Student: The site on this target, the dehydratase FabZ from Desulfobacterales, combines an exposed strand edge, greasy patches and a cluster of basic side chains. How does a minibinder satisfy backbone hydrogen bonds, nonpolar surface and charge all at once?

The target is MDSVDIRKILEMLPQRYPFIMIDRVVEIVPNESIKAIKNVSACEPWAAGHFPGNPVMPGVLIIEAMCQAGGMLIGLSKTQEPGLGIRYLTGLDKVRFRRKVVPGDCLVICARIVKEKLNTIKVEAFAEVEGRRVAEAQIMASLSNPSE

The starting binder is SEDDEDADPDFALEVDNVGGEDLRLAVRAAYEYTEILLRPNPEKAAAEAKKRILEEAKKVAKNEEQQRSLEALLENHFKNADEQDRLRRQ

Predicted starting complex, target first:
Amino acid sequence: MDSVDIRKILEMLPQRYPFIMIDRVVEIVPNESIKAIKNVSACEPWAAGHFPGNPVMPGVLIIEAMCQAGGMLIGLSKTQEPGLGIRYLTGLDKVRFRRKVVPGDCLVICARIVKEKLNTIKVEAFAEVEGRRVAEAQIMASLSNPSE
Amino acid sequence: SEDDEDADPDFALEVDNVGGEDLRLAVRAAYEYTEILLRPNPEKAAAEAKKRILEEAKKVAKNEEQQRSLEALLENHFKNADEQDRLRRQ
Repeated sequence: MDSVDIRKILEMLPQRYPFIMIDRVVEIVPNESIKAIKNVSACEPWAAGHFPGNPVMPGVLIIEAMCQAGGMLIGLSKTQEPGLGIRYLTGLDKVRFRRKVVPGDCLVICARIVKEKLNTIKVEAFAEVEGRRVAEAQIMASLSNPSE
Repeated sequence: SEDDEDADPDFALEVDNVGGEDLRLAVRAAYEYTEILLRPNPEKAAAEAKKRILEEAKKVAKNEEQQRSLEALLENHFKNADEQDRLRRQ
């Protein structure tokens, strides 16, 4: 079992405070799947304002964390240019927010490559807290600049 | 279905066809709007920020379908934030 700590994650992902979400990769099967974690804290930048007296993680940040896990999977699988896959996010489908996430929760984020053609990768991802689904999405990424 | 059993009906949302730049805007908007709601009298600034963010969404989205999806994400966030702000002020 391979684990990847925050120092390696910061080498591979371009996001920085307050947008870096993934704390640790706890399992990786190159070209197949990843399991990562995000510990949700009362000290998060959004926690005071979202919402005062009732902190709830914004759903779009849960989706961002899932995209970062997908970016780590692609980066650890391809190894040529860290962060390239997340940089060329082309779209998301089937985005669902199911349950609130609050400080004290540990997001367990799973992503897997379900289709790869030429330079396009489709990743299915979900996030859970204590084994219960909180969010899911299909992530579309390109390994090259899609502006052409 | 099993997917709906654990869903929070006040929180649940489904969205398709979200572009990559759309997510980036939505993440930034979430941080900005929550900071504004911390201010003592946020109402004017919050309304101005909503207008600006929704206008930006029209420029970022690549087509009408993606625009509608992005606007749905943003409006869901604004609605939830406004409701929680109202409850806090009671």

Tutor: It begins by pairing a strand with that edge and laying its first and third helices over the neighboring surface. Every structure and binding change here is a computational prediction, not an observation. Swapped residues always belong to the binder, and the partners we name for them belong to the target. Each mutant is compared with the incumbent, the best design so far.

Student: Take tyrosine in place of Leu13 and glutamate in place of Gly20. Leu13 shares backbone hydrogen bonding with Phe97 and rests against its ring, while Gly20 only grazes Leu89, Thr90 and Gly91.

Tutor: The pair is predicted to be neutral, so the incumbent stays. Tyr13 keeps both interactions with Phe97, and Glu20 reaches Leu89. There seems to be room for a ring at position 13.

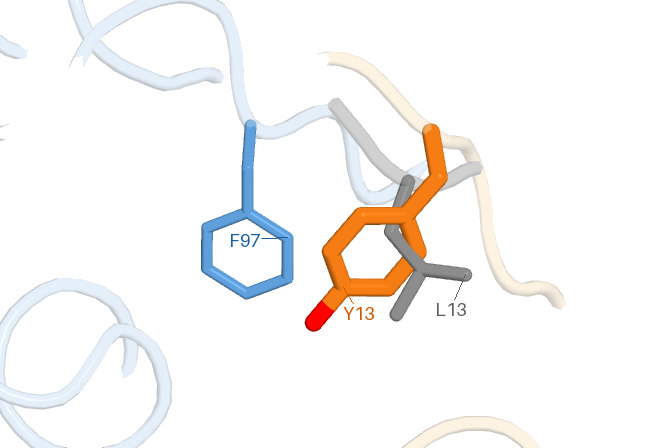
Tyrosine in place of Leu13 beside the target's Phe97, with the old side chain gray, the new one orange and target residues blue. Here and below, any dashes link polar atoms that lie close in one sampled model; some don't hold up in repeat predictions, and the text doesn't count them.

Student: What about lysine in place of Leu73, which meets Phe97 from the third helix?

Tutor: Predicted affinity decreases. Lys73 finds no lasting partner, and the binder shifts on the target. A charged tip is probably a poor substitute for leucine against an aromatic ring.

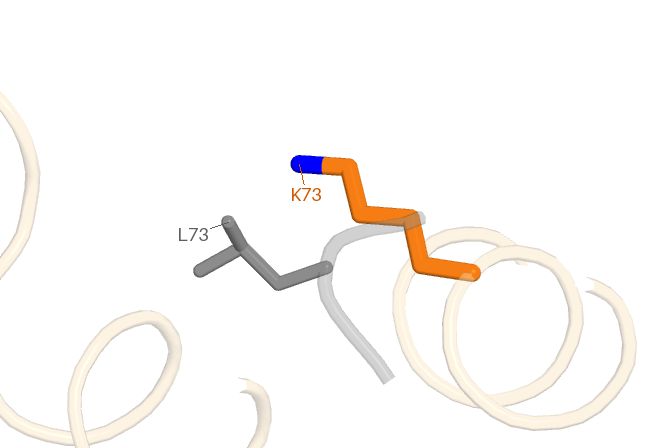
Lysine in place of Leu73, with the two binders superimposed.

Student: Suppose we put phenylalanine in place of His77 and leucine in place of Asn80. His77 touches and hydrogen-bonds to His50, and Asn80 just brushes Phe51.

Tutor: The calculation favors this mutant, and it becomes the incumbent. Phe77 gives up the hydrogen bond but lies against His50 and Pro58, while Leu80 settles onto Phe51. Covering these rings with nonpolar groups plausibly helps, though neither swap can be credited alone.

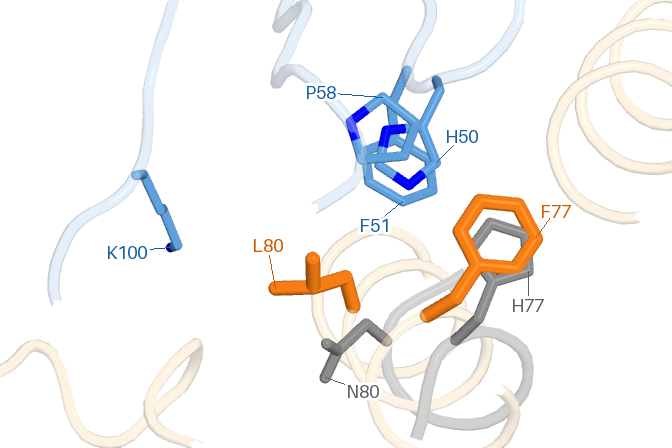
Phenylalanine in place of His77 and leucine in place of Asn80, with the target's His50, Phe51, Pro58 and Lys100.

Student: And arginine in place of Asn17, with glutamine in place of Ala81? Asn17 bonds through its backbone to Leu92 and Asp93, and Ala81 touches Phe51.

Tutor: That is predicted to be deleterious. Both new residues keep the old contacts, so the cause is unclear, although the binder's Asp8 loses Lys100 and its Phe11 loses Gly59 and Ile62.

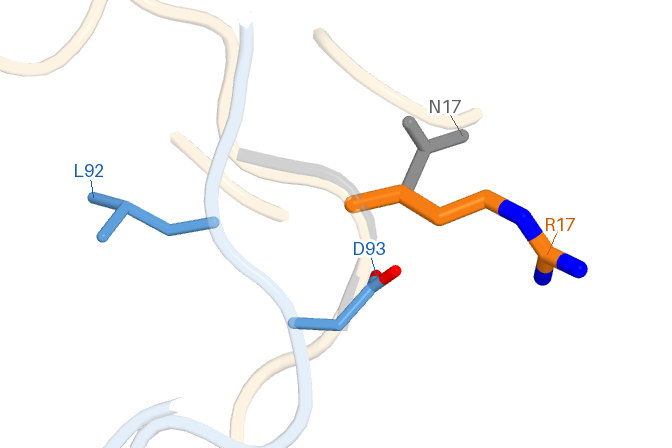
Arginine in place of Asn17, near the target's Leu92 and Asp93.

Student: Next is aspartate in place of Val15, with serine in place of Thr34. Val15 pairs with and packs against Val95, and Thr34 contacts Trp46, Gly49 and His50.

Tutor: Predicted affinity decreases sharply, and no reliable bound arrangement emerges. Aspartate suits strands poorly and would bring charge to a nonpolar spot, so I suspect it, but serine may contribute.

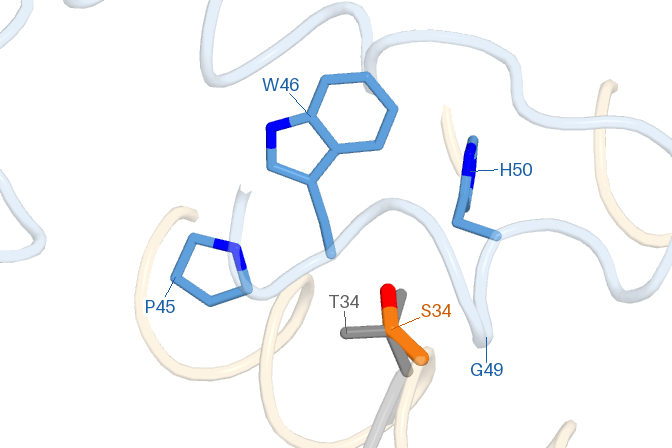
Serine in place of Thr34, with the target's Pro45, Trp46, Gly49 and His50.

Student: How does lysine in place of Leu38 fare? The leucine lies against Ala48 and Gly49.

Tutor: It is predicted to be beneficial and is carried forward. Lys38 retains only Ala48, and the binder's Phe77 slips off His50 and Pro58, so the contacts don't explain the gain. Perhaps this spot is exposed enough to prefer a water-friendly tip.

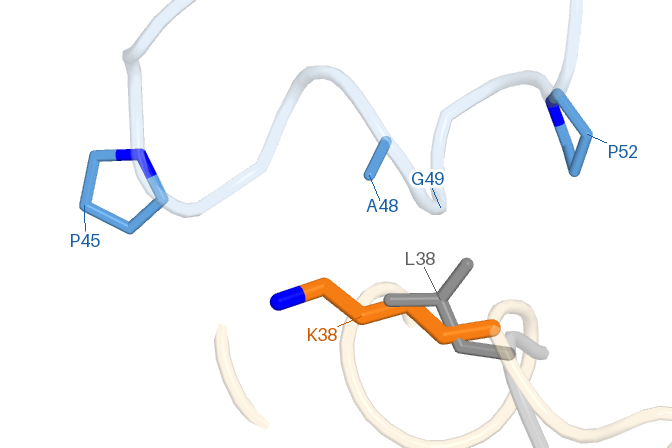
Lysine in place of Leu38, with the target's Pro45, Ala48, Gly49 and Pro52.

Student: Consider tryptophan in place of Phe11 and threonine in place of Leu13. Both old residues touch Phe97, and Phe11 also meets Gly59, Ile62, Arg99 and Lys100.

Tutor: The calculation strongly disfavors them. Trp11 exchanges Gly59 and Ile62 for Arg98, and Thr13 keeps its backbone pairing but no longer packs against Phe97. Thinner nonpolar cover there may be the cost, with the blame undivided.

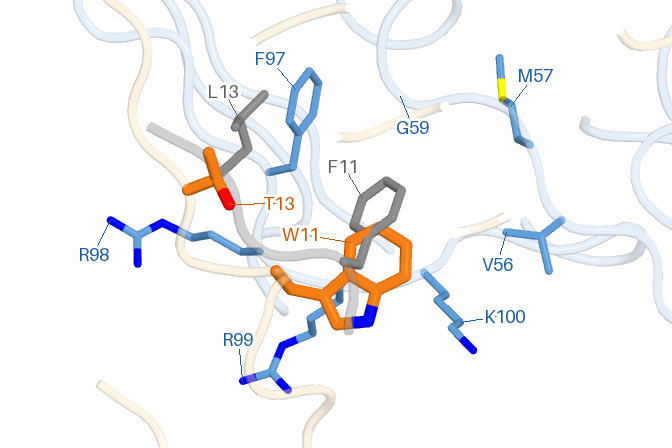
Tryptophan in place of Phe11 and threonine in place of Leu13, with target residues including Gly59, Phe97, Arg98, Arg99 and Lys100.

Student: What of valine in place of Leu13, on Phe97, together with leucine in place of Lys38, on Ala48?

Tutor: Predicted affinity decreases steeply. Val13 still touches Phe97 and Leu38 regains Gly49, but the binder's Phe11 and Val15 lose packing. Undoing the lysine gain likely accounts for some of this, and a shorter residue at 13 may unsettle its neighbors.

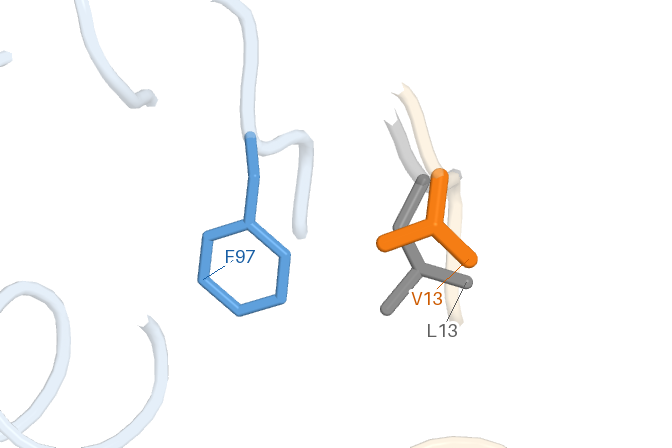
Valine in place of Leu13, beside the target's Phe97.

Student: Now valine in place of Ala81, which touches Phe51.

Tutor: Predicted affinity is essentially unchanged, and alanine stays. Val81 meets the same ring, so a little extra bulk appears to fit without adding much.

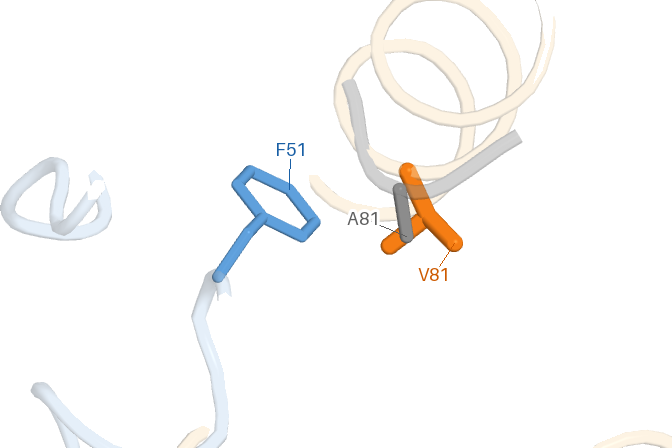
Valine in place of Ala81, beside the target's Phe51.

Student: Then histidine in place of Asn17 and tryptophan in place of Leu23? Asn17 makes its backbone bonds to Leu92 and Asp93, and Leu23 sits among Ile63, Leu89 and Leu92.

Tutor: This mutant is heavily disfavored by the calculation. His17 preserves those bonds, while Trp23 adds Val60 and Glu64, hydrogen-bonding to the latter. However, the binder's Val18 loses packing with Leu92 and its Val27 with Leu61. The indole may wedge the surfaces apart, though histidine isn't cleared.

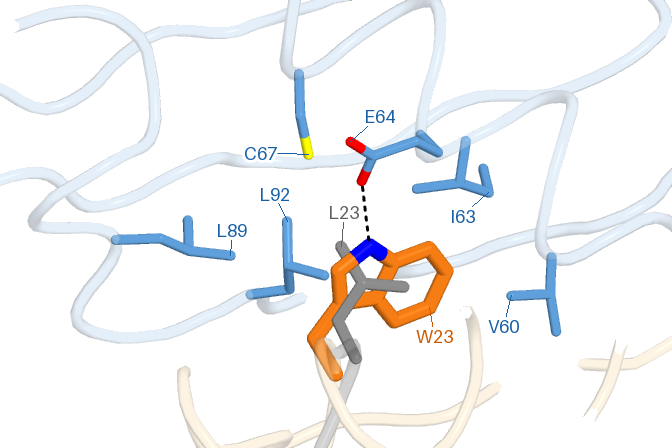
Tryptophan in place of Leu23, with the target's Val60, Ile63, Glu64, Cys67, Leu89 and Leu92.

Student: Try tryptophan in place of Asp8 and leucine in place of Val15. Asp8 pairs its backbone with Arg98 and touches Lys100, while Val15 pairs with Val95.

Tutor: They are predicted to be highly deleterious. Trp8 spreads over Gly59 and Phe97 through Lys100, apparently displacing the binder's Phe11 from Gly59, Ile62 and Phe97. Leu15 only skims the strand edge. Both positions lose their backbone pairing, which probably outweighs the added surface.

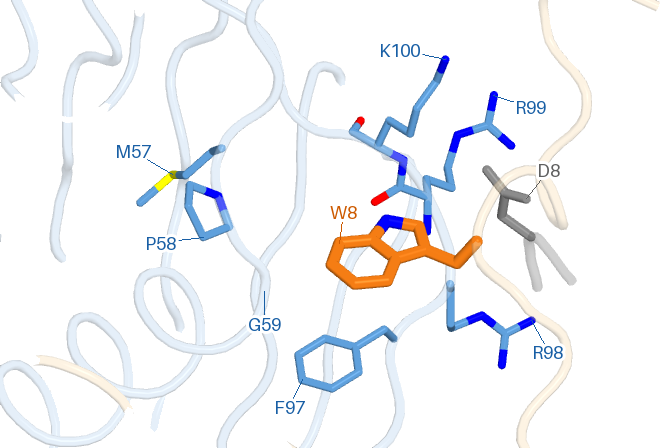
Tryptophan in place of Asp8, with the binders superimposed near the target's Gly59, Phe97, Arg98, Arg99 and Lys100.

Student: What happens with alanine in place of Thr34 and glutamate in place of Gln84? Thr34 contacts Trp46, Gly49 and His50, and Gln84 touches Phe51 and hydrogen-bonds to Asn54.

Tutor: Predicted affinity increases, giving a new incumbent. Ala34 keeps Trp46 and Gly49, and Glu84 retains its predecessor's interactions while also packing against Asn54. Alanine's liking for helices or a better hydrogen-bond acceptor could be responsible.

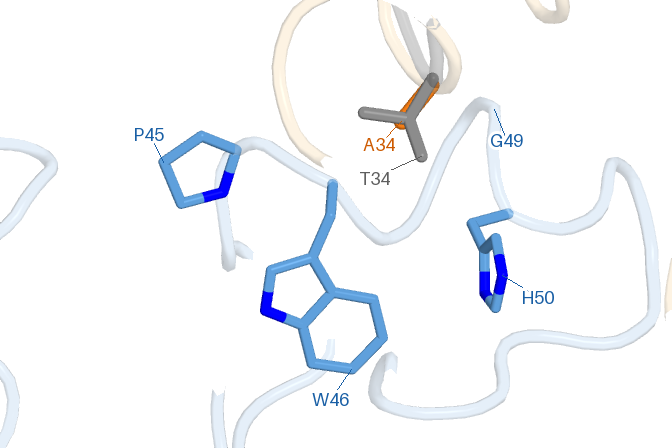
Alanine in place of Thr34, with the target's Pro45, Trp46, Gly49 and His50.

Student: How about tyrosine in place of Ala30, which touches Pro58, and phenylalanine in place of Ala81, which touches Phe51?

Tutor: The calculation disfavors this by a wide margin and gives no trustworthy complex. Either ring could be too large for a space that held a methyl group.

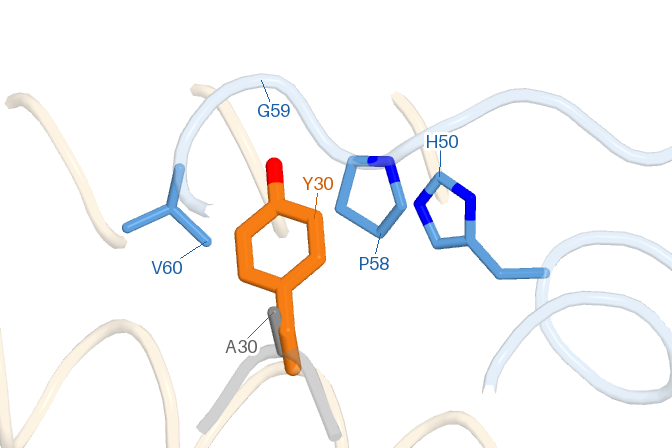
Tyrosine in place of Ala30, with the target's His50, Pro58, Gly59 and Val60.

Student: Take glutamine in place of Asp10 and tryptophan in place of Val27. Asp10 has no regular partner, and Val27 nestles against Phe19, Leu61 and Glu64.

Tutor: There is a large decrease in predicted affinity, with no dependable placement of the binder. Crowding by tryptophan is the likelier cause, since valine is already surrounded, but the swaps aren't separated.

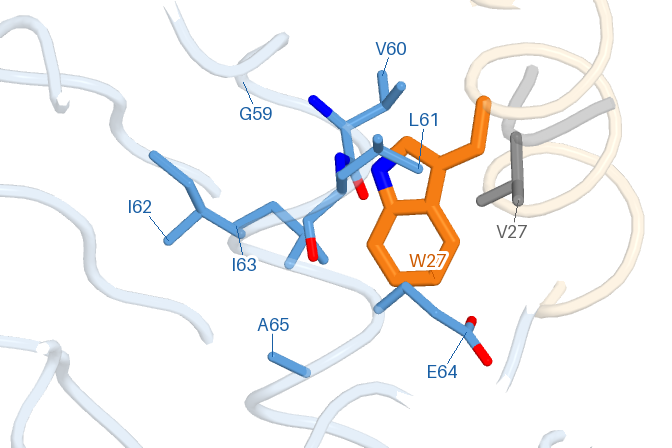
Tryptophan in place of Val27, superimposed on the incumbent near the target's Val60, Leu61, Ile63 and Glu64.

Student: And glutamate in place of both Asp8 and Leu37? Asp8 now has a salt bridge to Lys100 besides its Arg98 pairing, and Leu37 touches Gly49 and Phe51.

Tutor: That is predicted to be very deleterious. Glu8 holds nothing consistently, the binder's Asp10 takes over the Arg98 pairing, and Glu37 touches Pro52 instead. The loop seems to rearrange despite keeping its charge, though losing leucine may also matter.

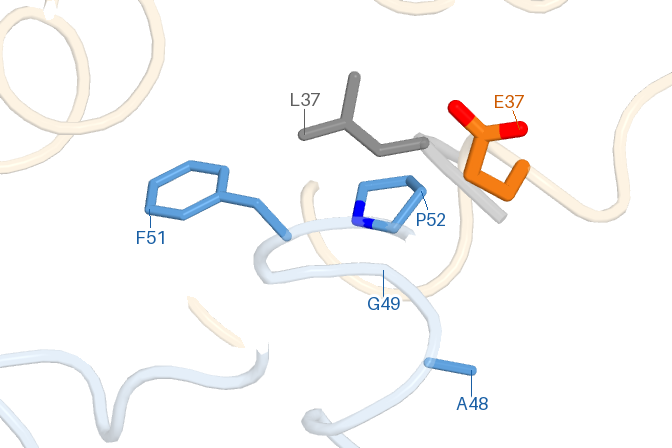
Glutamate in place of Leu37, with the target's Ala48, Gly49, Phe51 and Pro52.

Student: What about glutamine in place of Leu73, now lying against Val60 and Phe97?

Tutor: Predicted affinity decreases greatly, and the binder has no convincing position. Since lysine and uncharged glutamine both fare poorly, this spot appears to need a hydrophobic side chain.

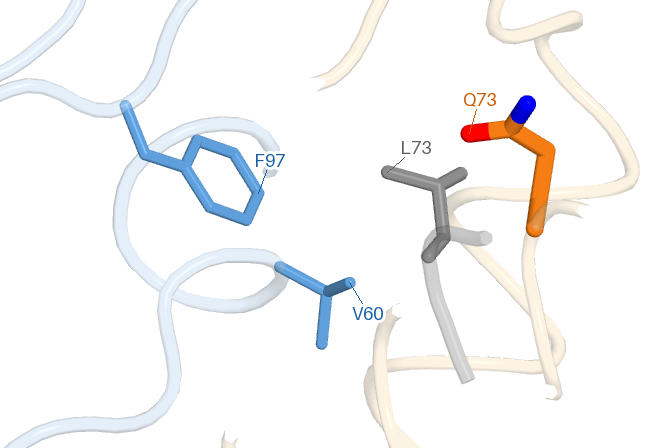
Glutamine in place of Leu73, superimposed on the incumbent near the target's Val60 and Phe97.

Student: Suppose tyrosine goes in place of Phe11 and arginine in place of Leu37. Phe11 touches Gly59, Phe97, Arg99 and Lys100, and Leu37 touches Gly49 and Phe51.

Tutor: This mutant is favored by the calculation and takes over as incumbent. Tyr11 lies along Phe97 through Lys100, and Arg37 keeps Gly49. The binder's Asn76 also gains hydrogen bonds to the backbone of Gly59 and Val60. That adjustment may supply the benefit, whichever swap causes it.

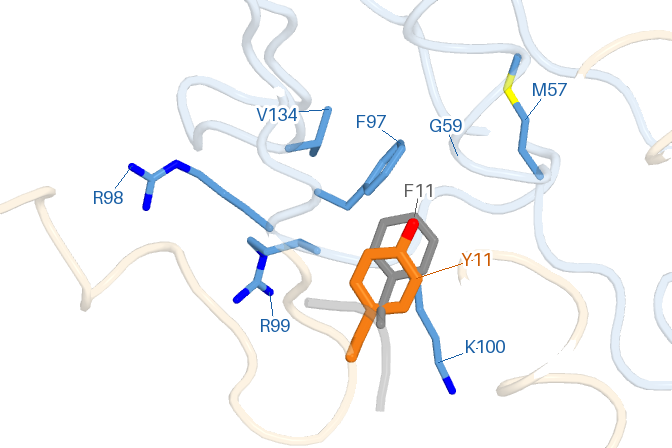
Tyrosine in place of Phe11, with target residues including Gly59, Phe97, Arg98, Arg99 and Lys100.

Student: How does phenylalanine in place of Val15 do? Valine currently offers just its backbone pairing with Val95.

Tutor: It is predicted to be strongly deleterious. Phe15 keeps that pairing, adds one with Lys94 and packs against Val95, but the binder's Gly20 loses its bond to Thr90, and its Asn76 loses Gly59. Local bulk may disturb the wider fit. Every mutant replacing Val15 fares badly, and this one isolates the position.

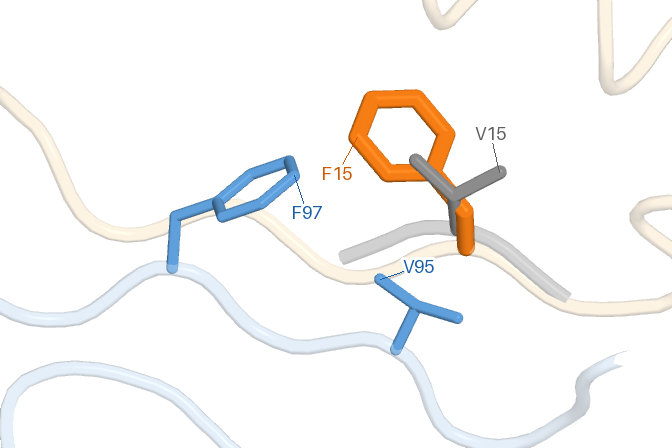
Phenylalanine in place of Val15, with the target's Val95 and Phe97.

Student: And isoleucine in place of Val18, which pairs with and packs against Leu92?

Tutor: The swap is predicted to be neutral, so valine remains. Ile18 keeps both interactions, and the binder's Asn17 regains backbone pairing with Leu92. Either branched side chain seems to serve.

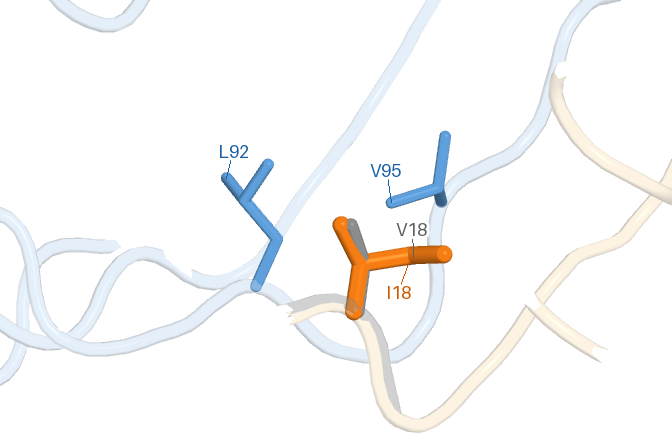
Isoleucine in place of Val18, with the target's Leu92 and Val95.

Student: Which design comes out best overall?

Tutor: The current incumbent, whose predicted affinity is far above the start's and whose modelled interface is confident. It carries Tyr11, Ala34, Arg37, Lys38, Phe77, Leu80 and Glu84.

Its sequence is SEDDEDADPDYALEVDNVGGEDLRLAVRAAYEYAEIRKRPNPEKAAAEAKKRILEEAKKVAKNEEQQRSLEALLENFFKLADEEDRLRRQ

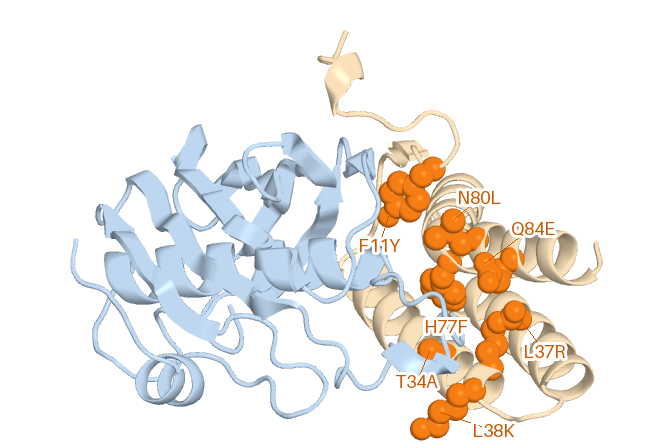
The final complex, with the target pale blue, the binder pale orange and side chains that differ from the start as orange spheres.

Student: So what does this target want from a binder?

Tutor: The predictions favor backbone pairing from binder positions 8, 13, 15 and 18 to the target's Arg98, Phe97, Val95 and Leu92. Keep aspartate at 8, valine at 15, and valine or isoleucine at 18. The target's Phe97 appears to want hydrophobic cover, from tyrosine or phenylalanine at 11, leucine or tyrosine at 13, and leucine at 73.

On the helices, the favored designs have moderate aliphatic residues at 23 and 27, small ones at 30, 34 and 81, and nonpolar ones at 77 and 80. Charge is accommodated at 37, 38 and 84, as arginine, lysine and glutamate respectively. The binder's Tyr31, lying among the target's Pro18, Phe19 and Trp46, also looks central but is untested.

The clearest things to avoid are a polar residue at 73 and a bulky ring at 15. Large aromatics at 23, 27 and 30 are suspect too, though that evidence comes only from paired swaps.